Designing a minibinder for an actinomycete polyketide cyclase

The surface this minibinder covers on its target, a polyketide cyclase from Actinomycetes, combines a beta strand, a neighbouring helical stretch and a few residues near the N-terminus. The 64-residue binder pairs its first strand with the target's strand and lays its first helix against the helical stretch. All structures and binding outcomes here are predicted, not measured.

Target sequence: MGVTDDEVASHYPCDDIVPVPVLQAWRGVTVRCTPEGLWPWVGQIRLAPYSYDCIDNLGRRSPQERRALPEPAVGQHFSTAATRRLGRILSVSPAEQLTGRIAGAVISYVLVSNGDVTRLLMKVVTATGRWLAPLISVGDLVMARRQLLNLKGLAESNA

Starting binder: NGLSEEAYEAIYDSAETALKANGIDDISDVFQMKLEGKDFSIRIIYHRDEKGRSTLKLEVRLLN

In silico complex, binder last:
């Protein structure tokens, strides 16, 4: 299941950073754990992409175990791909959201508790026109969906 | 809705190719983007059943 109309209409931290975007995109998955259980895995994006490692991580394995990391903080790199530190964290609310800048876009991950499950939402906004090519938008959809599914699987397996 | 057939086909073909090539069974995700000087909202709805048959639908809406 993807993103609902109510989730599309919601406010995301990236909206405060890019208030007049030329592209916006929303994704969502349901995770069977608490936001506190999911949050450490979201923070591990700093170590690896968690998408298709053969494509965006030069075959290196995204960590499948919890790592002892400091809490995410503004100014830290947003992600790592193939040992390269990428982007920058712009905003953090522990167990609620992580927002960063990468590749000319601003991305918010938002955790919304819904009883025994958590909705993991991802919104991308960009102010530049180079993201307007259909192939780039669709490619991002696939990579983002895979990332969210991988984080879901790890969080649920370790809940 | 005002979106050219060329732009619609480009998005449809790209999505069909990418989604069939990957192990994603269900998607209902939303883009909003400027195309051909107008703002559109596009929901991509994709489902693949247990037999490998897939359906892909684009819901395109002009934003004002």
């Amino acid at each position: 299941m993807g993103v609902t109309d109510d989730e599309v209409a919601s406010h995301y931290p990236c909206d405060d950073i890019v208030p007049v975007p030329v592209l916006q995109a929303w994704r969502g998955v349901t995770v069977r754990c608490t936001p506190e259980g999911l949050w450490p895995w979201v923070g591990q994006i700093r170590l690896a992409p968690y998408s298709y490692d053969c494509i965006d991580n030069l075959g290196r394995r995204s960590p499948q175990e919890r790592r002892a990391l400091p809490e995410p903080a503004v100014g830290q790199h947003f992600s790592t791909a193939a040992t390269r530190r990428l982007g920058r964290i712009l905003s953090v609310s522990p167990a609620e959201q992580l927002t960063g800048r990468i590749a000319g876009a601003v991305i918010s991950y938002v955790l919304v508790s819904n009883g025994d499950v958590t909705r993991l939402l991802m919104k991308v906004v960009t102010a530049t026109g180079r993201w307007l090519a259909p192939l780039i938008s669709v490619g991002d959809l696939v990579m983002a969906r895979r990332q969210l599914l991988n984080l879901k699987g790890l969080a649920e397996s370790n809940a | 809705n005002g979106l050219s057939e060329e732009a619609y086909e480009a998005i449809y073909d790209s999505a069909e190719t990418a989604l069939k090539a990957n192990g994603i069974d269900d998607i209902s995700d939303v883009f909003q983007m400027k195309l051909e000087g107008k703002d559109f909202s596009i929901r991509i709805i994709y489902h693949r059943d247990e037999k490998g048959r897939s359906t892909l639908k684009l819901e395109v809406r002009l934003l004002n």

Each variant is made from the parent sequence, meaning the best design so far, and is compared with it. Mutations are always in the binder.

1. With N22->E, the predicted association with the target seems to hold. The asparagine, in the binder's first helix, rests against target Y52 and V142. Glutamate keeps both contacts and adds a hydrogen bond to Y52, while binder A15 and M33 lose touch with target V138 and L132, respectively. The gain and losses may cancel, and the parent sequence stays as it is.

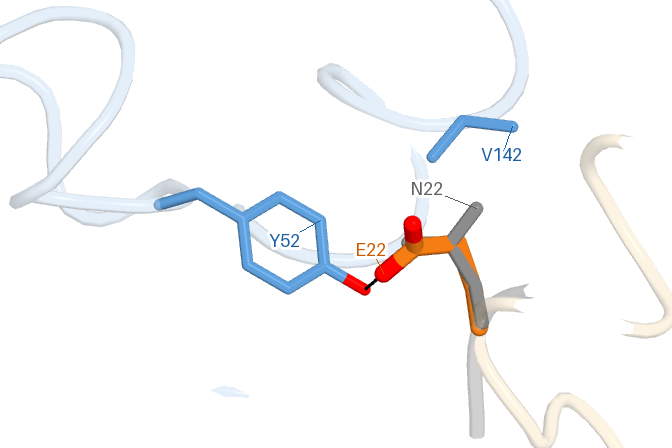
N22->E beside target Y52 and V142, with the old side chain in gray, the new one in orange and the target residues in blue. Dashes in these pictures mark polar contacts in a single prediction; the text goes by what most predictions agree on, which may be fewer bonds.

2. The variant with G23->D and I27->E is expected to bind more weakly than the parent sequence. Loop residue G23 only grazes target R146, and aspartate finds no steady partner. On the first strand, glutamate forms a salt bridge with target R145 but gives up isoleucine's contact with target L141. Losing hydrophobic packing may outweigh the new charge pair, though the two mutations cannot be judged separately.

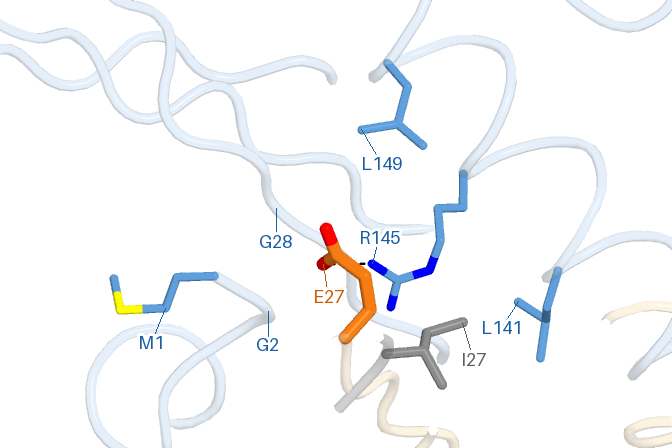
I27->E, with target residues including L141, R145 and L149.

3. Modelled in complex with the target, the I27->F variant is seemingly a stronger binder. Phenylalanine keeps the contacts with target L141 and R145 and also reaches V142, so the larger ring probably covers this mostly nonpolar patch better. Binder A18 now meets V142 too, and binder D26 and D29 gain hydrogen bonds to target R145 and V3, although binder A15 leaves target V138. This variant becomes the parent sequence.

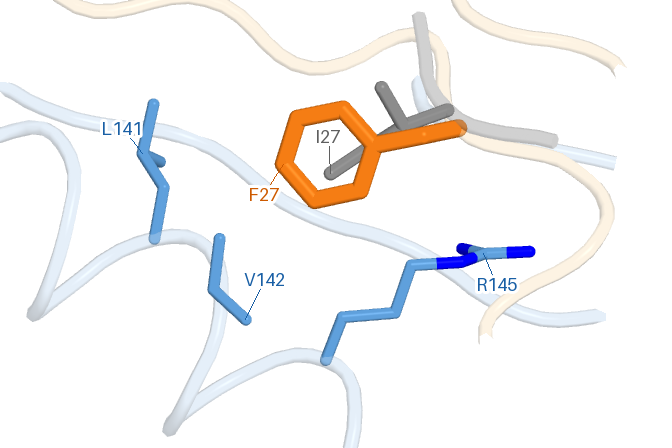
I27->F next to target L141, V142 and R145.

4. S28->M seems to diminish predicted affinity. Serine and methionine make the same main-chain hydrogen bond from the binder's first strand to target V3, and the longer side chain adds no partner. The contacts do not explain the decline.

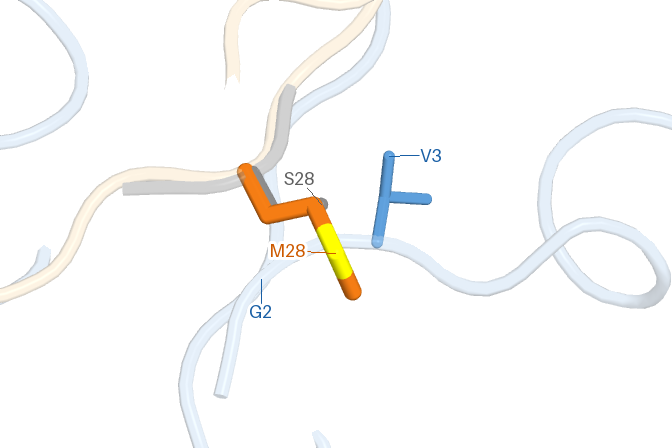
S28->M alongside target G2 and V3.

5. With Q32->E, the modelled association deteriorates sharply. In the parent sequence, this strand glutamine pairs with the backbone of target Q24, makes a further hydrogen bond to it and lies against target W26. The variant cannot be placed reliably on the target. Glutamate has nearly the same shape, but is charged and lacks the amide's hydrogen-bond donor, either of which could be the trouble.

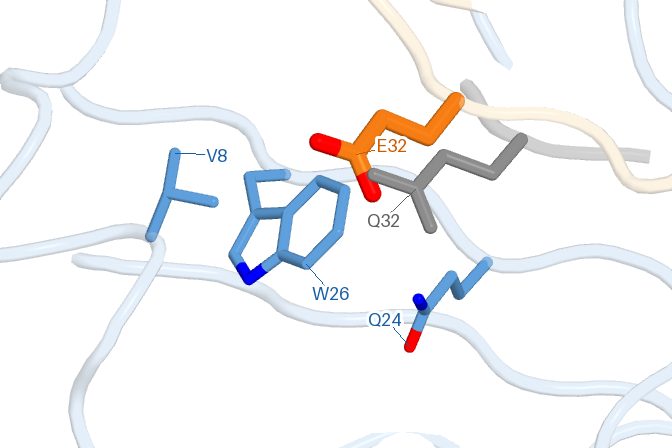
Q32->E with target V8, Q24 and W26.

6. The F31->Y variant is predicted to bind less tightly than the parent sequence. From the first strand, phenylalanine sits among target A25, S137, V138 and L141. Tyrosine adds hydrogen bonds to target R27 and the backbone of S137 and L141, but loses V138. Among other shifts, binder I11 leaves target P134 and binder F27 leaves target V142. Accommodating a hydroxyl here probably costs more in packing than the new bonds return.

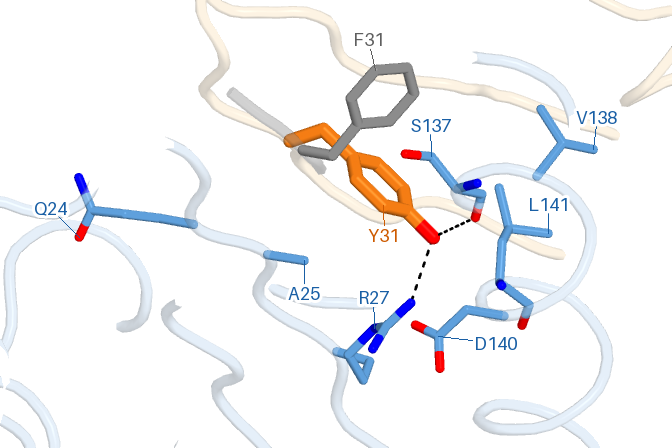
F31->Y among target residues including A25, R27, S137, V138 and L141.

7. In the model, the G23->W variant appears to be a far weaker binder. The loop glycine only brushes target R146, and with tryptophan no trustworthy bound arrangement emerges. The loop may need glycine's small size or backbone freedom, which would also fit the decline of the variant containing G23->D.

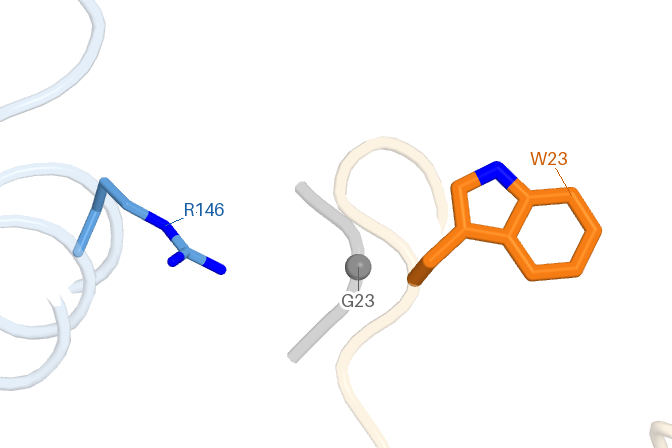
G23->W near target R146.

8. D26->Q seems to reduce computed affinity greatly. The backbone of this first-strand aspartate hydrogen-bonds to target R145, which glutamine hardly contacts. Binder S28 and D29 also lose their bonds to target V3, and binder N22 its bond to target Y52. Since the original bond comes from the main chain, the effect may be indirect, with aspartate helping to position the strand near the positive arginine.

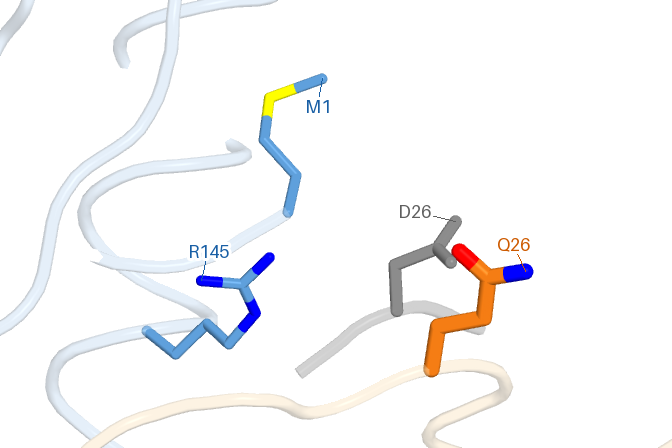
D26->Q with target M1 and R145.

9. With D29->G, the predicted association falls off steeply. Aspartate hydrogen-bonds to the backbone of target V3 and leans on target R27, whereas glycine merely skims W26 and R27. New contacts from binder F27 and S28 to target R27 apparently cannot compensate. Glycine removes the side chain and may also loosen the strand.

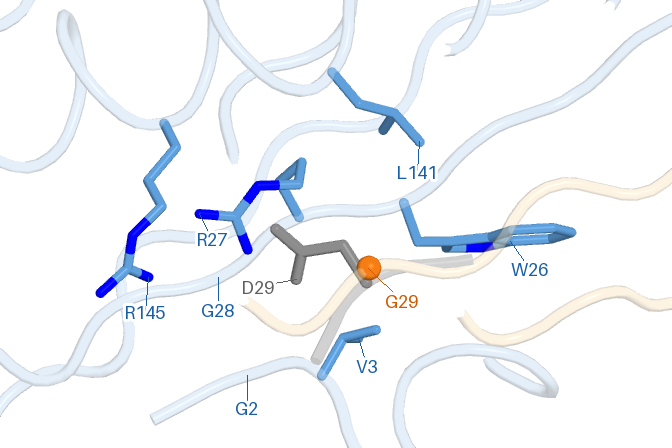
D29->G amid target residues including V3, W26, R27 and R145.

10. The D29->T variant is expected to bind much more weakly than the parent sequence. Threonine trades aspartate's contacts with target V3 and R27 for a hydrogen bond to the backbone of W26 and a contact with L141. The binder helix also loses contacts with target V142 and Y52. Threonine generally suits strands, so the two replacements together suggest that aspartate's carboxylate matters, perhaps because target R27 and R145 are close.

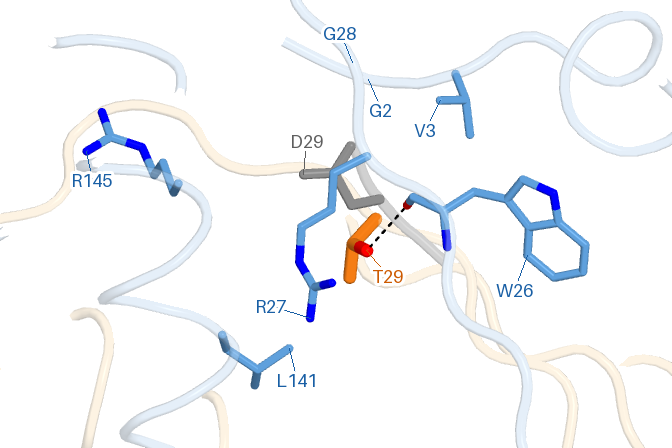
D29->T and nearby target residues, including V3, W26, R27 and L141.

11. Modelled on the target, the L35->W variant looks like a weaker binder. Both side chains touch target P134 from the first strand, so the extra bulk finds no new partner. Binder M33 loses target L23, while binder S14 and K34 gain contacts with target V138 and V22. These mixed changes offer no clear explanation.

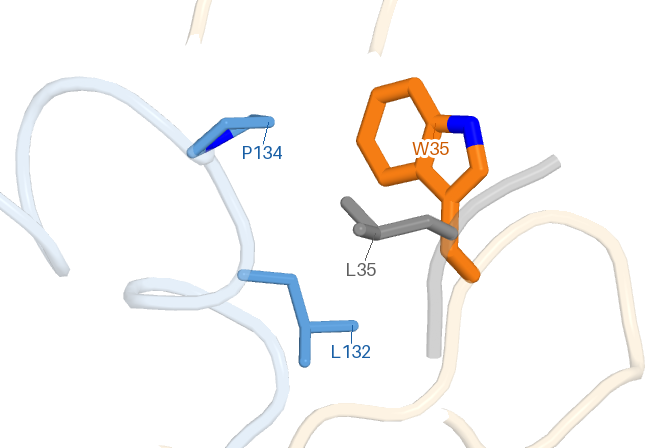
L35->W beside target L132 and P134.

12. Together, S28->Y and R43->E seem to lower predicted affinity. R43, on the binder's second strand, forms a salt bridge with target D5 and a hydrogen bond to the backbone of target V3, and glutamate keeps neither. The binder sits differently, with the backbone at position 28 bonding to target R145 instead of V3. Repulsion from D5 is plausible, but tyrosine may share the responsibility.

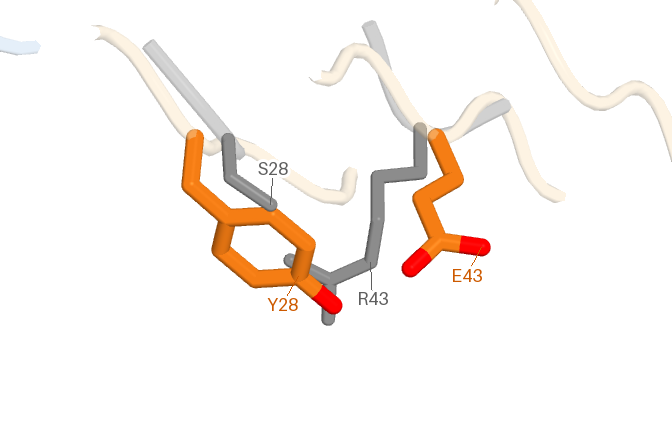
S28->Y and R43->E, with the old binder laid onto the new pose and no target residue near enough to draw.

13. With A18->Y, the computed association seems to worsen. The small helix residue originally touches target V142. Tyrosine reaches target Y52, D56, G139, V142 and M143 and hydrogen-bonds to D56, but the binder adopts a different pose. The ring probably cannot fit the original arrangement, a reminder that one well-connected residue need not improve the whole interface.

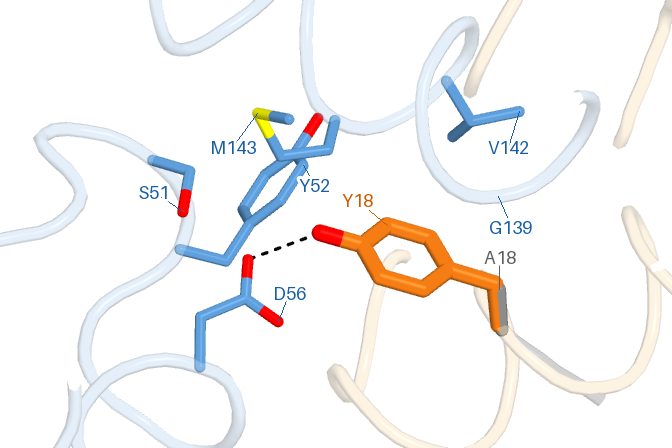
A18->Y with target residues including Y52, D56 and V142, the old binder overlaid on the new pose.

14. The F31->M variant is predicted to bind more strongly than the parent sequence. Methionine retains target A25, S137 and V138 and gives up L141, which binder D29 now touches. Binder A10 and S14 gain contacts with target P134 and V138, while binder M33 and L35 leave P134. A flexible nonpolar chain may let the helix settle better than either phenylalanine or tyrosine does. M31 joins F27 in the parent sequence.

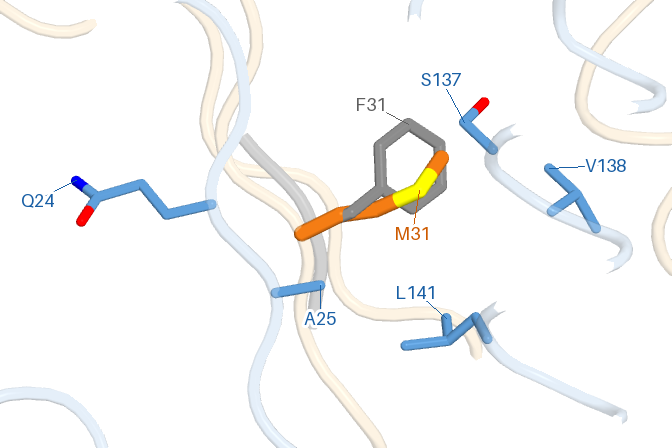
F31->M among target Q24, A25, S137, V138 and L141.

15. I11->W seems to cut modelled affinity severely. Isoleucine in the helix rests on target P134, while tryptophan instead contacts target I136, V138 and L141 and hydrogen-bonds to the backbone of I136. Despite some gains elsewhere, binder A10, S14 and A18 all lose their target contacts, suggesting that the bulky ring displaces this face of the helix.

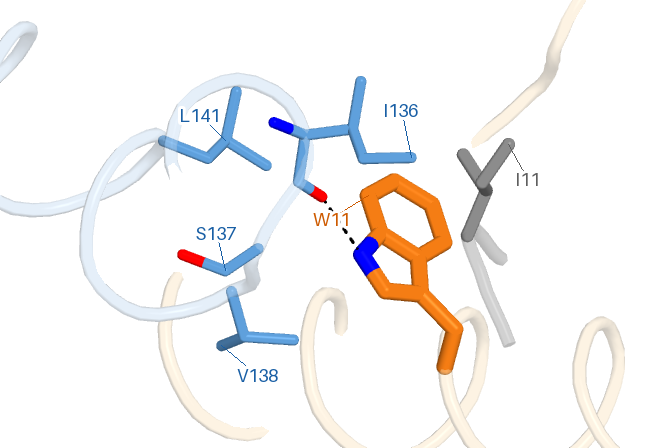
I11->W with target I136, S137, V138 and L141, the old binder superimposed on the new pose.

16. In its modelled complex, the A21->R variant is seemingly a weaker binder. This helix alanine lightly touches target Y52, and arginine finds no lasting partner. Binder A10 and N22 also lose packing against target P134 and Y52. The long, charged side chain may unsettle the helix while offering nothing in return.

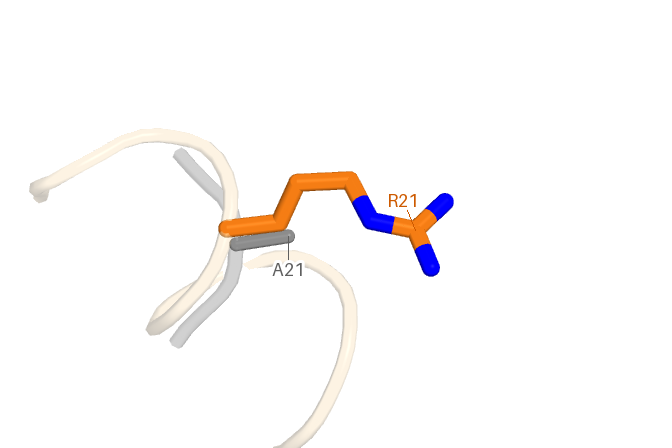
A21->R, with no target residue close enough to be shown.

17. With N22->A and K34->P, the predicted association seems to improve. Alanine gives up asparagine's hydrogen bonds to target Y52 and its packing against Y52 and V142, and its backbone bonds to target R146. Proline, which has no backbone NH, replaces lysine's main-chain bond to target V22 with nonpolar contacts to V22 and L132. Binder I24 gains target R146 and L149, and binder M33 gains target S137. Better packing may offset the lost bonds, but neither mutation can be credited alone. Both are kept.

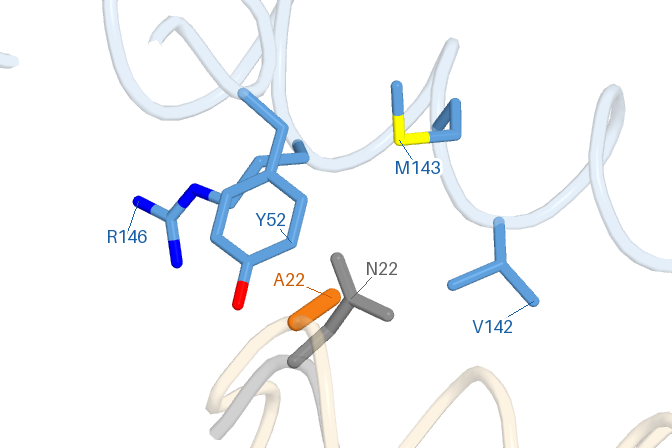
N22->A with target Y52, V142, M143 and R146.

The best design overall carries N22->A, I27->F, F31->M and K34->P. It is predicted to bind far better than the starting binder, and its interface is modelled with confidence.

Final binder: NGLSEEAYEAIYDSAETALKAAGIDDFSDVMQMPLEGKDFSIRIIYHRDEKGRSTLKLEVRLLN

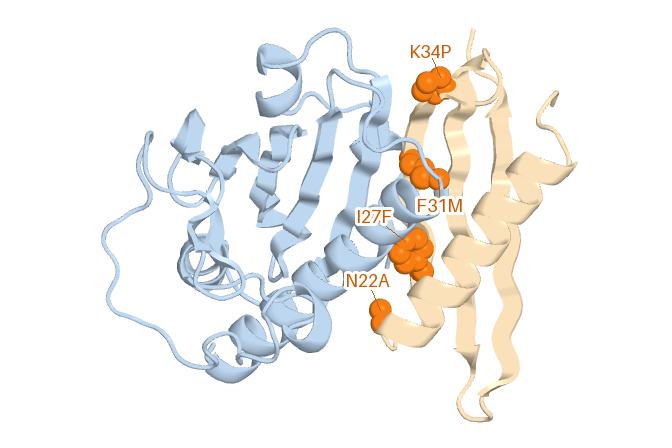
The whole final complex, with the target in pale blue, the binder in pale orange and the side chains that differ from the start as orange spheres.

The predictions favor a binder whose first strand pairs with the target backbone, through binder S28, V30 and Q32 to target V3, W26 and Q24. Along that strand they prefer an aromatic ring at position 27 against target L141, V142 and R145, a flexible nonpolar chain at 31, a neutral amide at 32 and aspartates at 26 and 29. Alanine at 22 and proline at 34 are favored as a pair. Binder R43 opposite target D5 looks worth keeping, though it is never changed alone.

On the binder helix, the predictions favor modest side chains at 11, 18 and 21, facing target P134, V142 and Y52, followed by glycine at loop position 23. They argue against extra bulk at those positions or at 28 and 35, a hydroxyl on the ring at 31, and a negative charge at 32. Be wary of any new hydrogen bond or salt bridge that comes at the expense of existing nonpolar packing.